The starting design is an 82-residue helical minibinder directed against the HTH-type transcriptional repressor NicR from Antarctobacter heliothermus.

Target sequence: MAAGKNAADSLDAMTLPGLKEVRQSPGYLIRRAHQQATAAYVAELGSGQITGVQFVALVAVAEEGGLSGTVVADRIGYDKMTTSHVLRRLERKALIERRTSLTDRRETLIFATPAGREIVAEVNERLGAVSEKLFRGLDPVEATTLLTILSKMETLARRG

Starting binder sequence: SEMIERLKRVVKINNLEELKREMLKEREIYKELVKDDPKRDERHKFADKAIGLVENGDSLFGVKFLAHFFLNVVKKEVAEAQ

Co-folded model of the target and the binder:
Amino acid sequence: MAAGKNAADSLDAMTLPGLKEVRQSPGYLIRRAHQQATAAYVAELGSGQITGVQFVALVAVAEEGGLSGTVVADRIGYDKMTTSHVLRRLERKALIERRTSLTDRRETLIFATPAGREIVAEVNERLGAVSEKLFRGLDPVEATTLLTILSKMETLARRG
Amino acid sequence: SEMIERLKRVVKINNLEELKREMLKEREIYKELVKDDPKRDERHKFADKAIGLVENGDSLFGVKFLAHFFLNVVKKEVAEAQ
């Protein structure tokens, strides 16, 4: 009576991965590694109040002032909507400011504030501790191999 | 150790090309220091990979992170040898 229903349930169970199988997938492992890396950087922020994406955006605008939001998005590897949200959050925290371009009044240019620069400087001073958290449990060859592979993947992604 | 104190100064360099040059020198010093270590091949491989990443770095922040990473490894190796 429920054989067709039971057969469909059995086929679903046989054809769909369980959570255990998904947790072994490259996509899952990369997401978890990203979460761990983000946590390592956030743990070392002096203010303790910005996300990892906010920090990356802040570094980009602190490194070179006068970037447009589009250029920031390209440099940090996020879409325009995500970047716009991040920059709005940083502006609310007074870590960046916006100015109208003197040469193109349609263009808004983004600058780090002194407070924003101070957060970047605090992380620079703690890069040793960030490194310890990020590579916890990996030997030096494993850590450098991982960085080499990730750098290659990033280069390939930029091509296409 | 003398290498640790030198590396502590190197990681504070705020000029990208100067930092790269100093890190290249530190690789060679490190390889000579560990030439008779039983793990020499692993240590040389680590140093070559780490400094390869430094050589290809195009941002001060990234290269500083790598410099700090290198210093941390040296510190641990010295501590374990004692």

The binder rests its third and fourth helices on a helical surface of the target. From helix 4, Phe61 packs against the target's Tyr41, Phe55, Val123, Asn124 and Leu127, while Phe65 and Phe69 cover a stretch running from the target's Leu127 to Thr144. His68, Asn72, Val73 and Lys76 continue this face. From helix 3, Lys45, Phe46, Lys49 and Leu53 lie along the target between Pro140 and Leu147.

All structures and changes in binding described here are computed from modelled interfaces, and none is measured. Each mutant is compared with the template, the best design up to that point, which is initially the starting design.

The first mutant carries K49N, in helix 3, where the lysine packs against the target's Thr144. The replacement is predicted to be neutral, and the template is unchanged. Asn49 still touches Thr144 and now forms a hydrogen bond with it, while the binder's Asn72 settles against the target's Gly128. An amide is a natural partner for a threonine hydroxyl, but the new bond may do little more than repay the cost of displacing water from both groups.

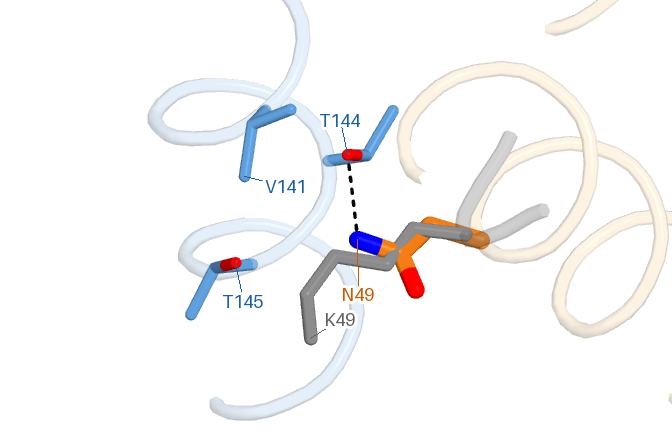
K49N beside the target's Val141, Thr144 and Thr145, with the old side chain in gray, the new one in orange and target residues in blue. Dashes in these pictures mark polar contacts in a single prediction; the description keeps to bonds found in a majority of the models.

In L53A+L66K+H68F, both contacting helices are altered. Leu53 packs on the target's Leu147, Leu66 grazes the same residue, and His68 lies against the target's Leu127 and Gly128. The mutant is strongly disfavored by the calculation and is discarded. No reliable binding arrangement emerges, so there are no new contacts to inspect. Shortening one leucine and exchanging another for a charged residue could spoil the nonpolar surroundings of Leu147, although the effect of H68F cannot be separated from theirs.

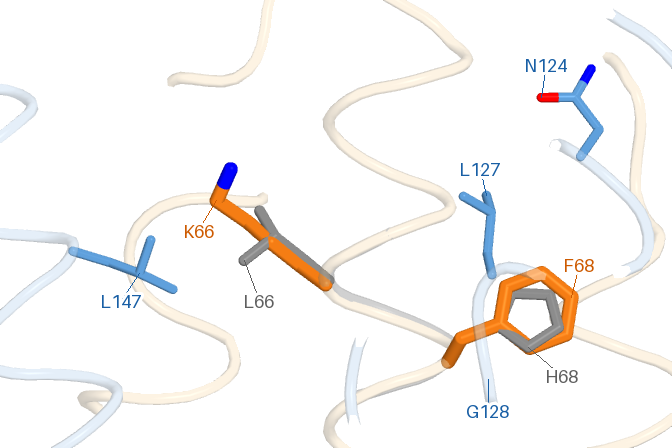
H68F and L66K, with the mutant laid onto the template's pose, near the target's Asn124, Leu127, Gly128 and Leu147.

The mutant R27Y+K49N+A50L combines the asparagine at position 49 with two other replacements. Arg27, in helix 2, has no lasting contact with the target, Lys49 packs on the target's Thr144, and the neighboring Ala50 only just reaches that threonine. The combination is predicted to stabilize the complex and becomes the template. Asn49 hydrogen-bonds to the target's Thr144 and Thr145, Leu50 packs on Thr144, and Tyr27 stays out of the interface. Leucine plausibly fills space that alanine leaves empty. Since K49N alone is neutral, the gain seems to need at least one of the other replacements, but neither is tested separately.

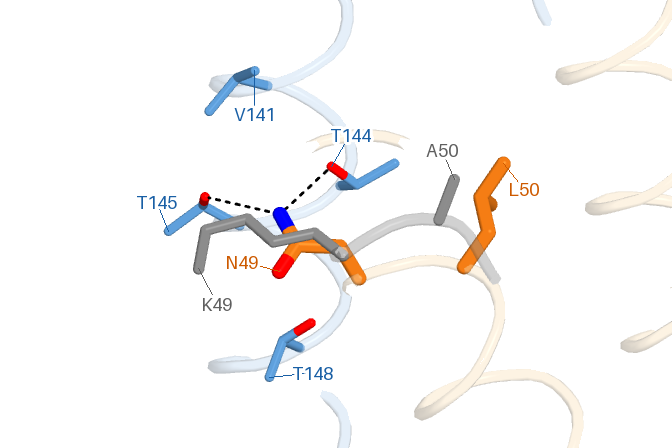
K49N and A50L alongside the target's Val141, Thr144, Thr145 and Thr148.

G57S falls in the loop between helices 3 and 4, where the glycine makes no persistent contact with the target. It is predicted to be beneficial, and the serine joins the template. Ser57 does not engage the target either. Elsewhere, the binder's Phe69 gains a contact with the target's Ser131, and His68 loses one with the target's Gly128. These shifts offer no clear explanation, though a less flexible loop might help to position the two helices.

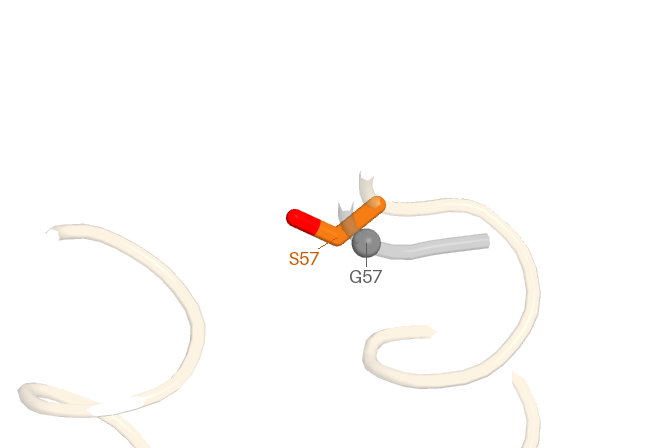
G57S, with no target residue close enough to be drawn.

F65Q replaces a ring in helix 4 that packs against the target's Val130, Ser131, Leu134 and Phe135. The calculation disfavors this mutant, so Phe65 stays. Gln65 reaches only the target's Leu127, and the binder also loses Leu50's contact with Thr144, Phe61's contact with Tyr41 and a hydrogen bond from His68 to the backbone of Asn124. A flexible, polar side chain is probably a poor filler for this largely hydrophobic site, and the more distant losses suggest that the ring helps to seat the whole binder.

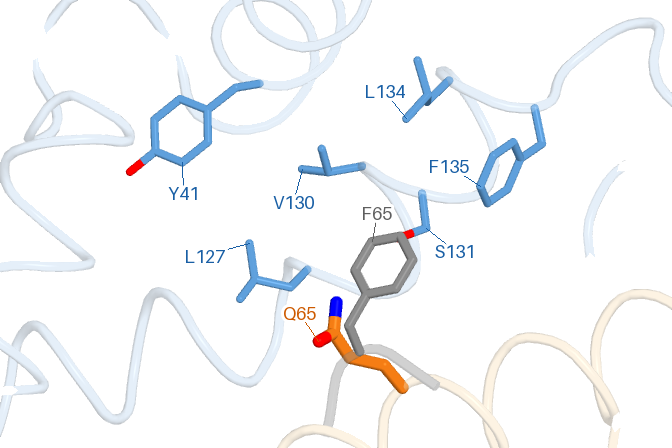
F65Q among the target's Tyr41, Leu127, Val130, Ser131, Leu134 and Phe135.

Further along helix 4, N72D changes a side chain that hydrogen-bonds to the backbone of the target's Gly128. The replacement is predicted to be deleterious and is not retained. Asp72 lacks that bond and brings a negative charge close to the target's Glu132. Asparagine and aspartate are nearly identical in shape, so the likely causes are chemical: a carboxylate cannot donate a hydrogen bond to a backbone carbonyl, and it repels a nearby glutamate.

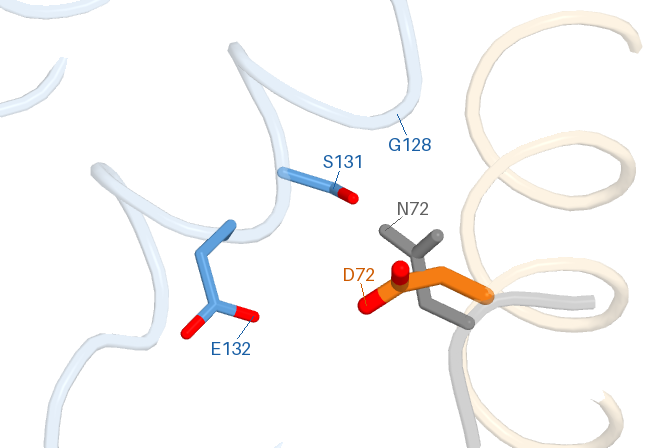
N72D next to the target's Gly128, Ser131 and Glu132.

N49L+L60H+V73Q alters widely spaced positions. Asn49 hydrogen-bonds to the target's Thr144 and Thr145, Leu60 brushes the target's Glu63, and Val73 packs on the target's Pro140. This mutant is predicted to destabilize the complex greatly, and the template stands. The binder adopts a different pose, in which Leu49 lies against the target's Val141 and neither His60 nor Gln73 holds a contact. Leucine cannot form the threonine hydrogen bonds, and glutamine is less suited than valine to a proline ring, so either loss could contribute.

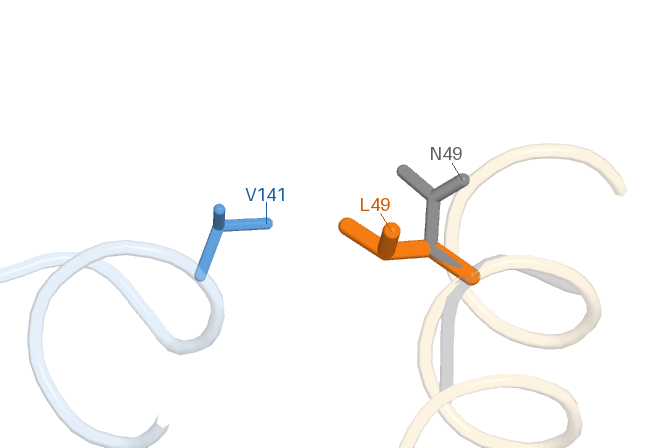
N49L near the target's Val141, with the template binder laid onto the mutant's pose.

L53N changes only the helix 3 leucine, which in the current template packs on the target's Leu147 and Thr148. The replacement is predicted to be highly deleterious, and leucine is kept. The model finds no dependable pose for the mutant. Because asparagine is fairly close to leucine in size, the result suggests that this position needs a nonpolar surface, whether to cover Leu147 or to support the binder's own helix packing.

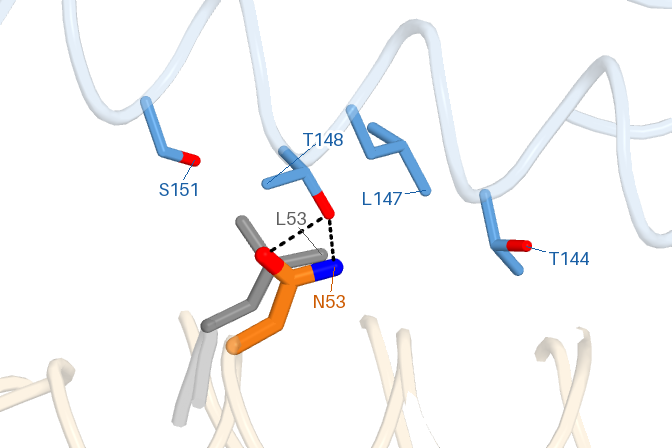
L53N facing the target's Thr144, Leu147, Thr148 and Ser151.

In F46V+F65R+K76S, the original Phe46 packs on the target's Pro140 and Thr144, Phe65 occupies the site around the target's Leu134 and Phe135, and Lys76 forms a salt bridge with the target's Glu132. The mutant is disfavored by the calculation and is set aside. Val46 touches Pro140 and Val141 but misses Thr144, Arg65 reaches only Leu127, and Ser76 has no partner. The binder's Phe61 also parts from the target's Tyr41, and His68 from Asn124 and Leu127. The resemblance to F65Q makes the missing Phe65 ring a likely contributor, although the other replacements may add to the penalty.

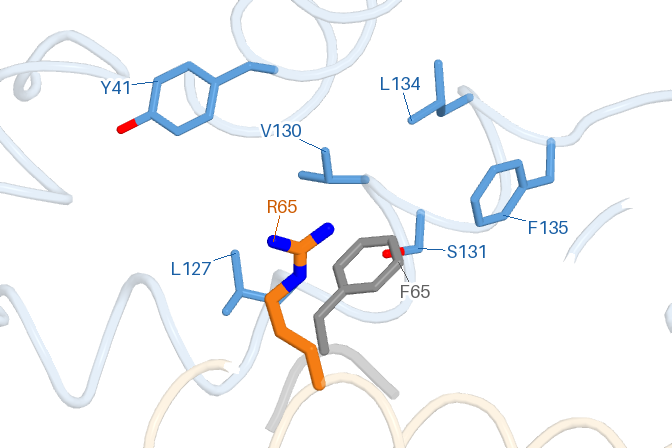
F65R with the target's Tyr41, Leu127, Val130, Ser131, Leu134 and Phe135.

F46K+K64R+N72Q exchanges the ring that lies on the target's Pro140 and Thr144, a lysine that hydrogen-bonds to the target's Asn124, and the asparagine bonded to the backbone of the target's Gly128. The predicted effect is strongly destabilizing, and none of these replacements is carried forward. No trustworthy pose is obtained. K64R and N72Q look conservative, but each lengthens a side chain whose hydrogen bond may depend on exact reach, while F46K puts a charge where an aromatic ring packed. Their separate effects remain unknown.

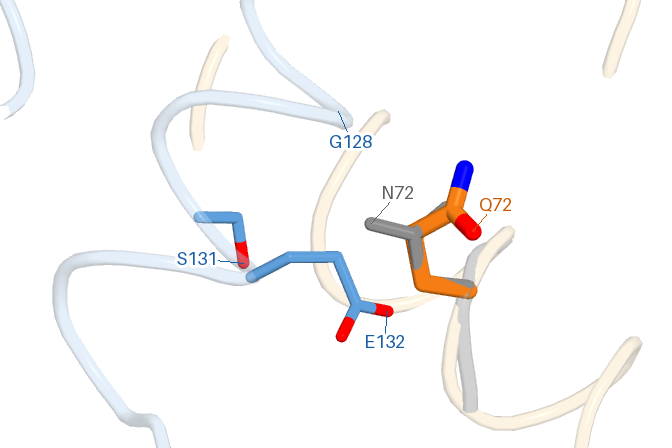
N72Q, with the mutant laid onto the template's pose, near the target's Gly128, Ser131 and Glu132.

The next mutant is L53I+F69Y+K76I. Leu53 contacts the target's Leu147 and Thr148, Phe69 packs on the target's Ser131, Phe135, Ala143 and Thr144, and Lys76 pairs with the target's Glu132. Together the replacements are predicted to be deleterious, leaving the template as it is. Ile53 preserves the leucine's contacts, but Tyr69 no longer touches Thr144, Ile76 makes no steady contact, and the binder's Phe61 loses the target's Tyr41. The broken salt bridge and the need to accommodate a hydroxyl at position 69 are both plausible causes.

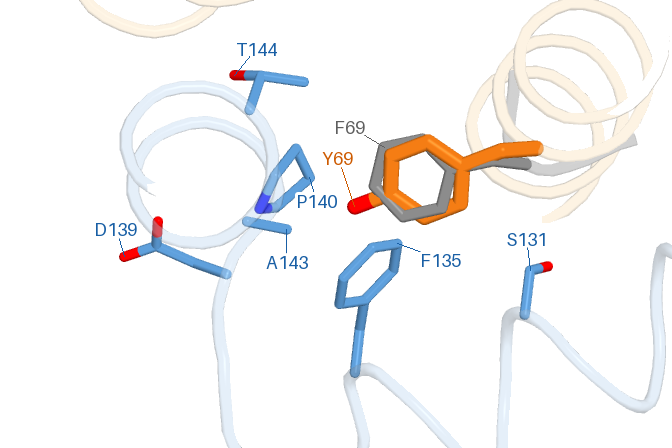
F69Y amid the target's Ser131, Phe135, Asp139, Pro140, Ala143 and Thr144.

L53F+F69H+N72A revisits the leucine on the target's Leu147 and Thr148, the ring beside the target's Phe135 and Ala143, and the amide bonded to the target's Gly128. The calculation disfavors it by a wide margin, and it is dropped. The binder cannot be placed with confidence. Phenylalanine may be too bulky at position 53, histidine is smaller and more polar than the ring it replaces, and alanine has no side-chain hydrogen bond to offer. The result does not distinguish among these possibilities.

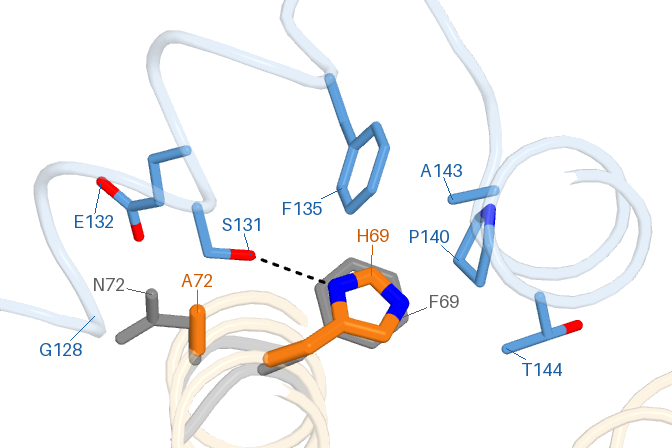
F69H and N72A with the target's Gly128, Ser131, Glu132, Phe135, Pro140, Ala143 and Thr144.

L60F lies at the start of helix 4, where the leucine makes only glancing contact with the target's Glu63. It is predicted to destabilize the complex, so Leu60 remains. Phe60 finds no stable partner on the target, although the binder's Lys64 gains a contact with the target's Leu127. The contacts do not account for the penalty, but the larger ring evidently adds no packing of its own at this edge.

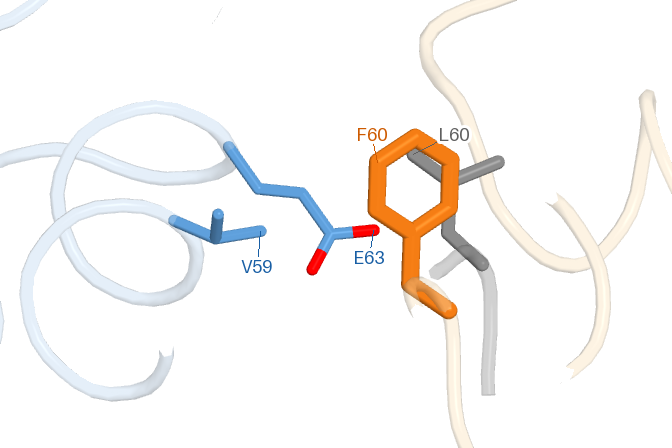
L60F near the target's Val59 and Glu63.

L53Y introduces an aromatic side chain in place of the leucine that packs on the target's Leu147 and Thr148. The replacement is predicted to be severely deleterious and is rejected. Tyr53 leaves both residues and rests on the target's Ser151, while the binder's Leu66 picks up Leu147 and His68 regains the target's Gly128. The ring appears too large for the leucine's place. Taken with L53N, and with the contacts preserved by isoleucine, this points to a preference for a medium-sized aliphatic residue.

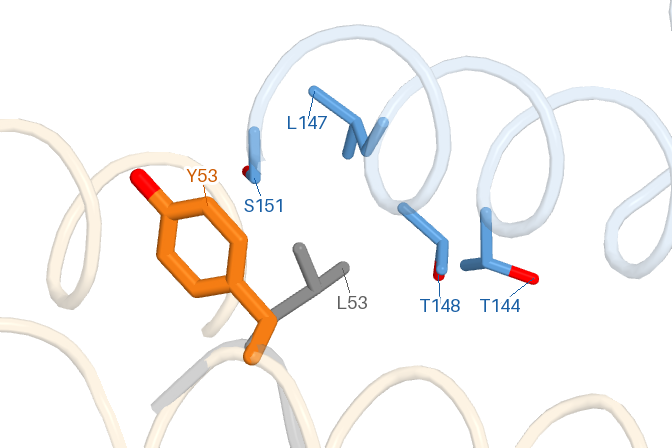
L53Y beside the target's Thr144, Leu147, Thr148 and Ser151.

In L50N+F61A+V73I, the affected residues are Leu50, on the target's Thr144; Phe61, against the target's Tyr41, Phe55 and Leu127; and Val73, on the target's Pro140. This mutant is heavily disfavored by the calculation, and the template is retained. It yields no credible pose. Removing the Phe61 ring from its aromatic neighbors is the most drastic change and a reasonable suspect, but the polar residue at position 50 and the added bulk at position 73 may also matter.

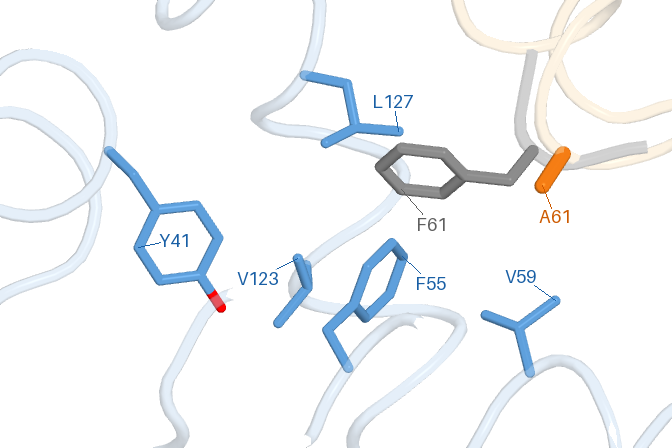
F61A with the target's Tyr41, Phe55, Val59, Val123 and Leu127.

F61N changes the same ring alone, again starting from its contacts with the target's Tyr41, Phe55 and Leu127. A large destabilization is predicted, and Phe61 is kept. Asn61 merely skims the target's Asn124. The binder's Phe65 loses the target's Val130 and Leu134, and Leu53 takes over from Leu50 at the target's Thr144. Phe61 therefore seems to act as an anchor, filling a hydrophobic site that a small amide cannot and holding the rest of the interface in register.

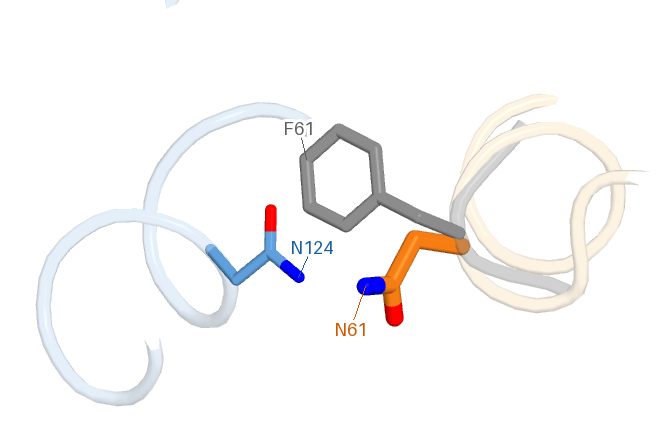
F61N near the target's Asn124, with the template binder laid onto the mutant's pose.

K75E reverses a charge near the end of helix 4, at a lysine with no steady target contact. The replacement is favored by the calculation and enters the template. Glu75 likewise has no regular partner on the target, so direct contacts do not explain the gain. Longer-range electrostatics or interactions within the binder could be responsible.

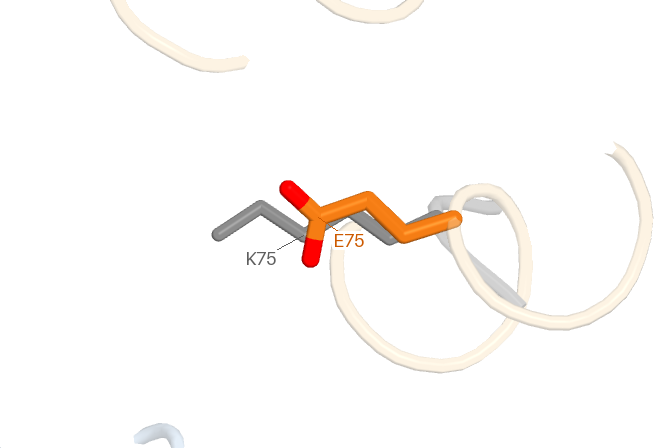
K75E, with no target residue near enough to be shown.

E55K makes the opposite charge reversal in helix 3, at a glutamate that also lacks a steady target contact. It is predicted to be neutral and is not adopted. Lys55 stays clear of the target. The binder's Leu53 replaces Leu50 at the target's Thr144, His68 replaces Asn72 in packing on the target's Gly128, and Phe69 gains the target's Pro140. These small exchanges apparently balance out.

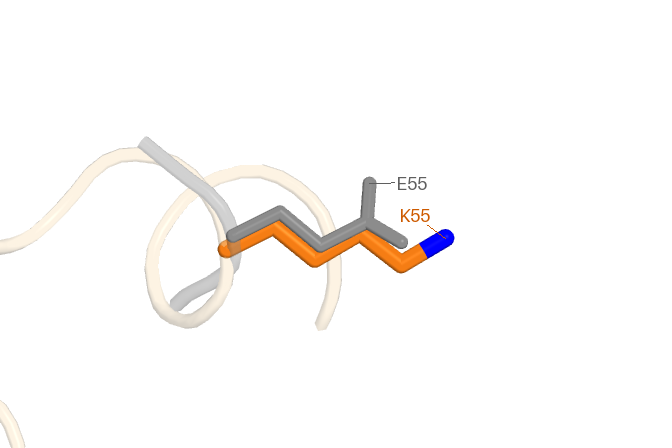
E55K, for which no target residue lies within drawing distance.

The best design is thus R27Y+K49N+A50L+G57S+K75E, which the calculation favors greatly over the starting design. Its interface is modelled with confidence and includes hydrogen bonds to the target's Glu63 from the binder's Ser59 and from the backbone of Leu60 and Phe61.

Final binder sequence: SEMIERLKRVVKINNLEELKREMLKEYEIYKELVKDDPKRDERHKFADNLIGLVENSDSLFGVKFLAHFFLNVVEKEVAEAQ

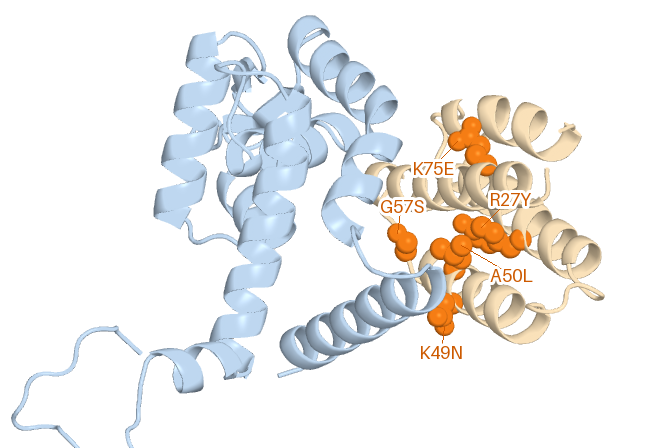
The whole final complex, with the target in pale blue, the binder in pale orange and the side chains that differ from the start as orange spheres.

For this target, the predictions favor a hydrophobic center made of binder Phe61, against the target's Tyr41, Phe55 and Leu127; binder Phe65, against Val130, Leu134 and Phe135; and binder Leu53, against Leu147. Single replacements support each of these positions, and they argue against polar side chains at all three and against a bulky ring at position 53. Binder position 72 is best served by a neutral hydrogen-bond donor for the backbone of the target's Gly128, with negative charge kept away from the target's Glu132.

Evidence from combined replacements, which is less decisive, favors keeping the binder's Phe46, Phe69 and Val73 as nonpolar cover for the target's Pro140, Ala143 and Thr144, Lys76 as a partner for Glu132, and Asn49 with Leu50 at the target's Thr144 and Thr145. Extra bulk at binder position 60 is disfavored. With this contact surface preserved, the calculation also rewards Ser57 and Glu75, which lie outside it.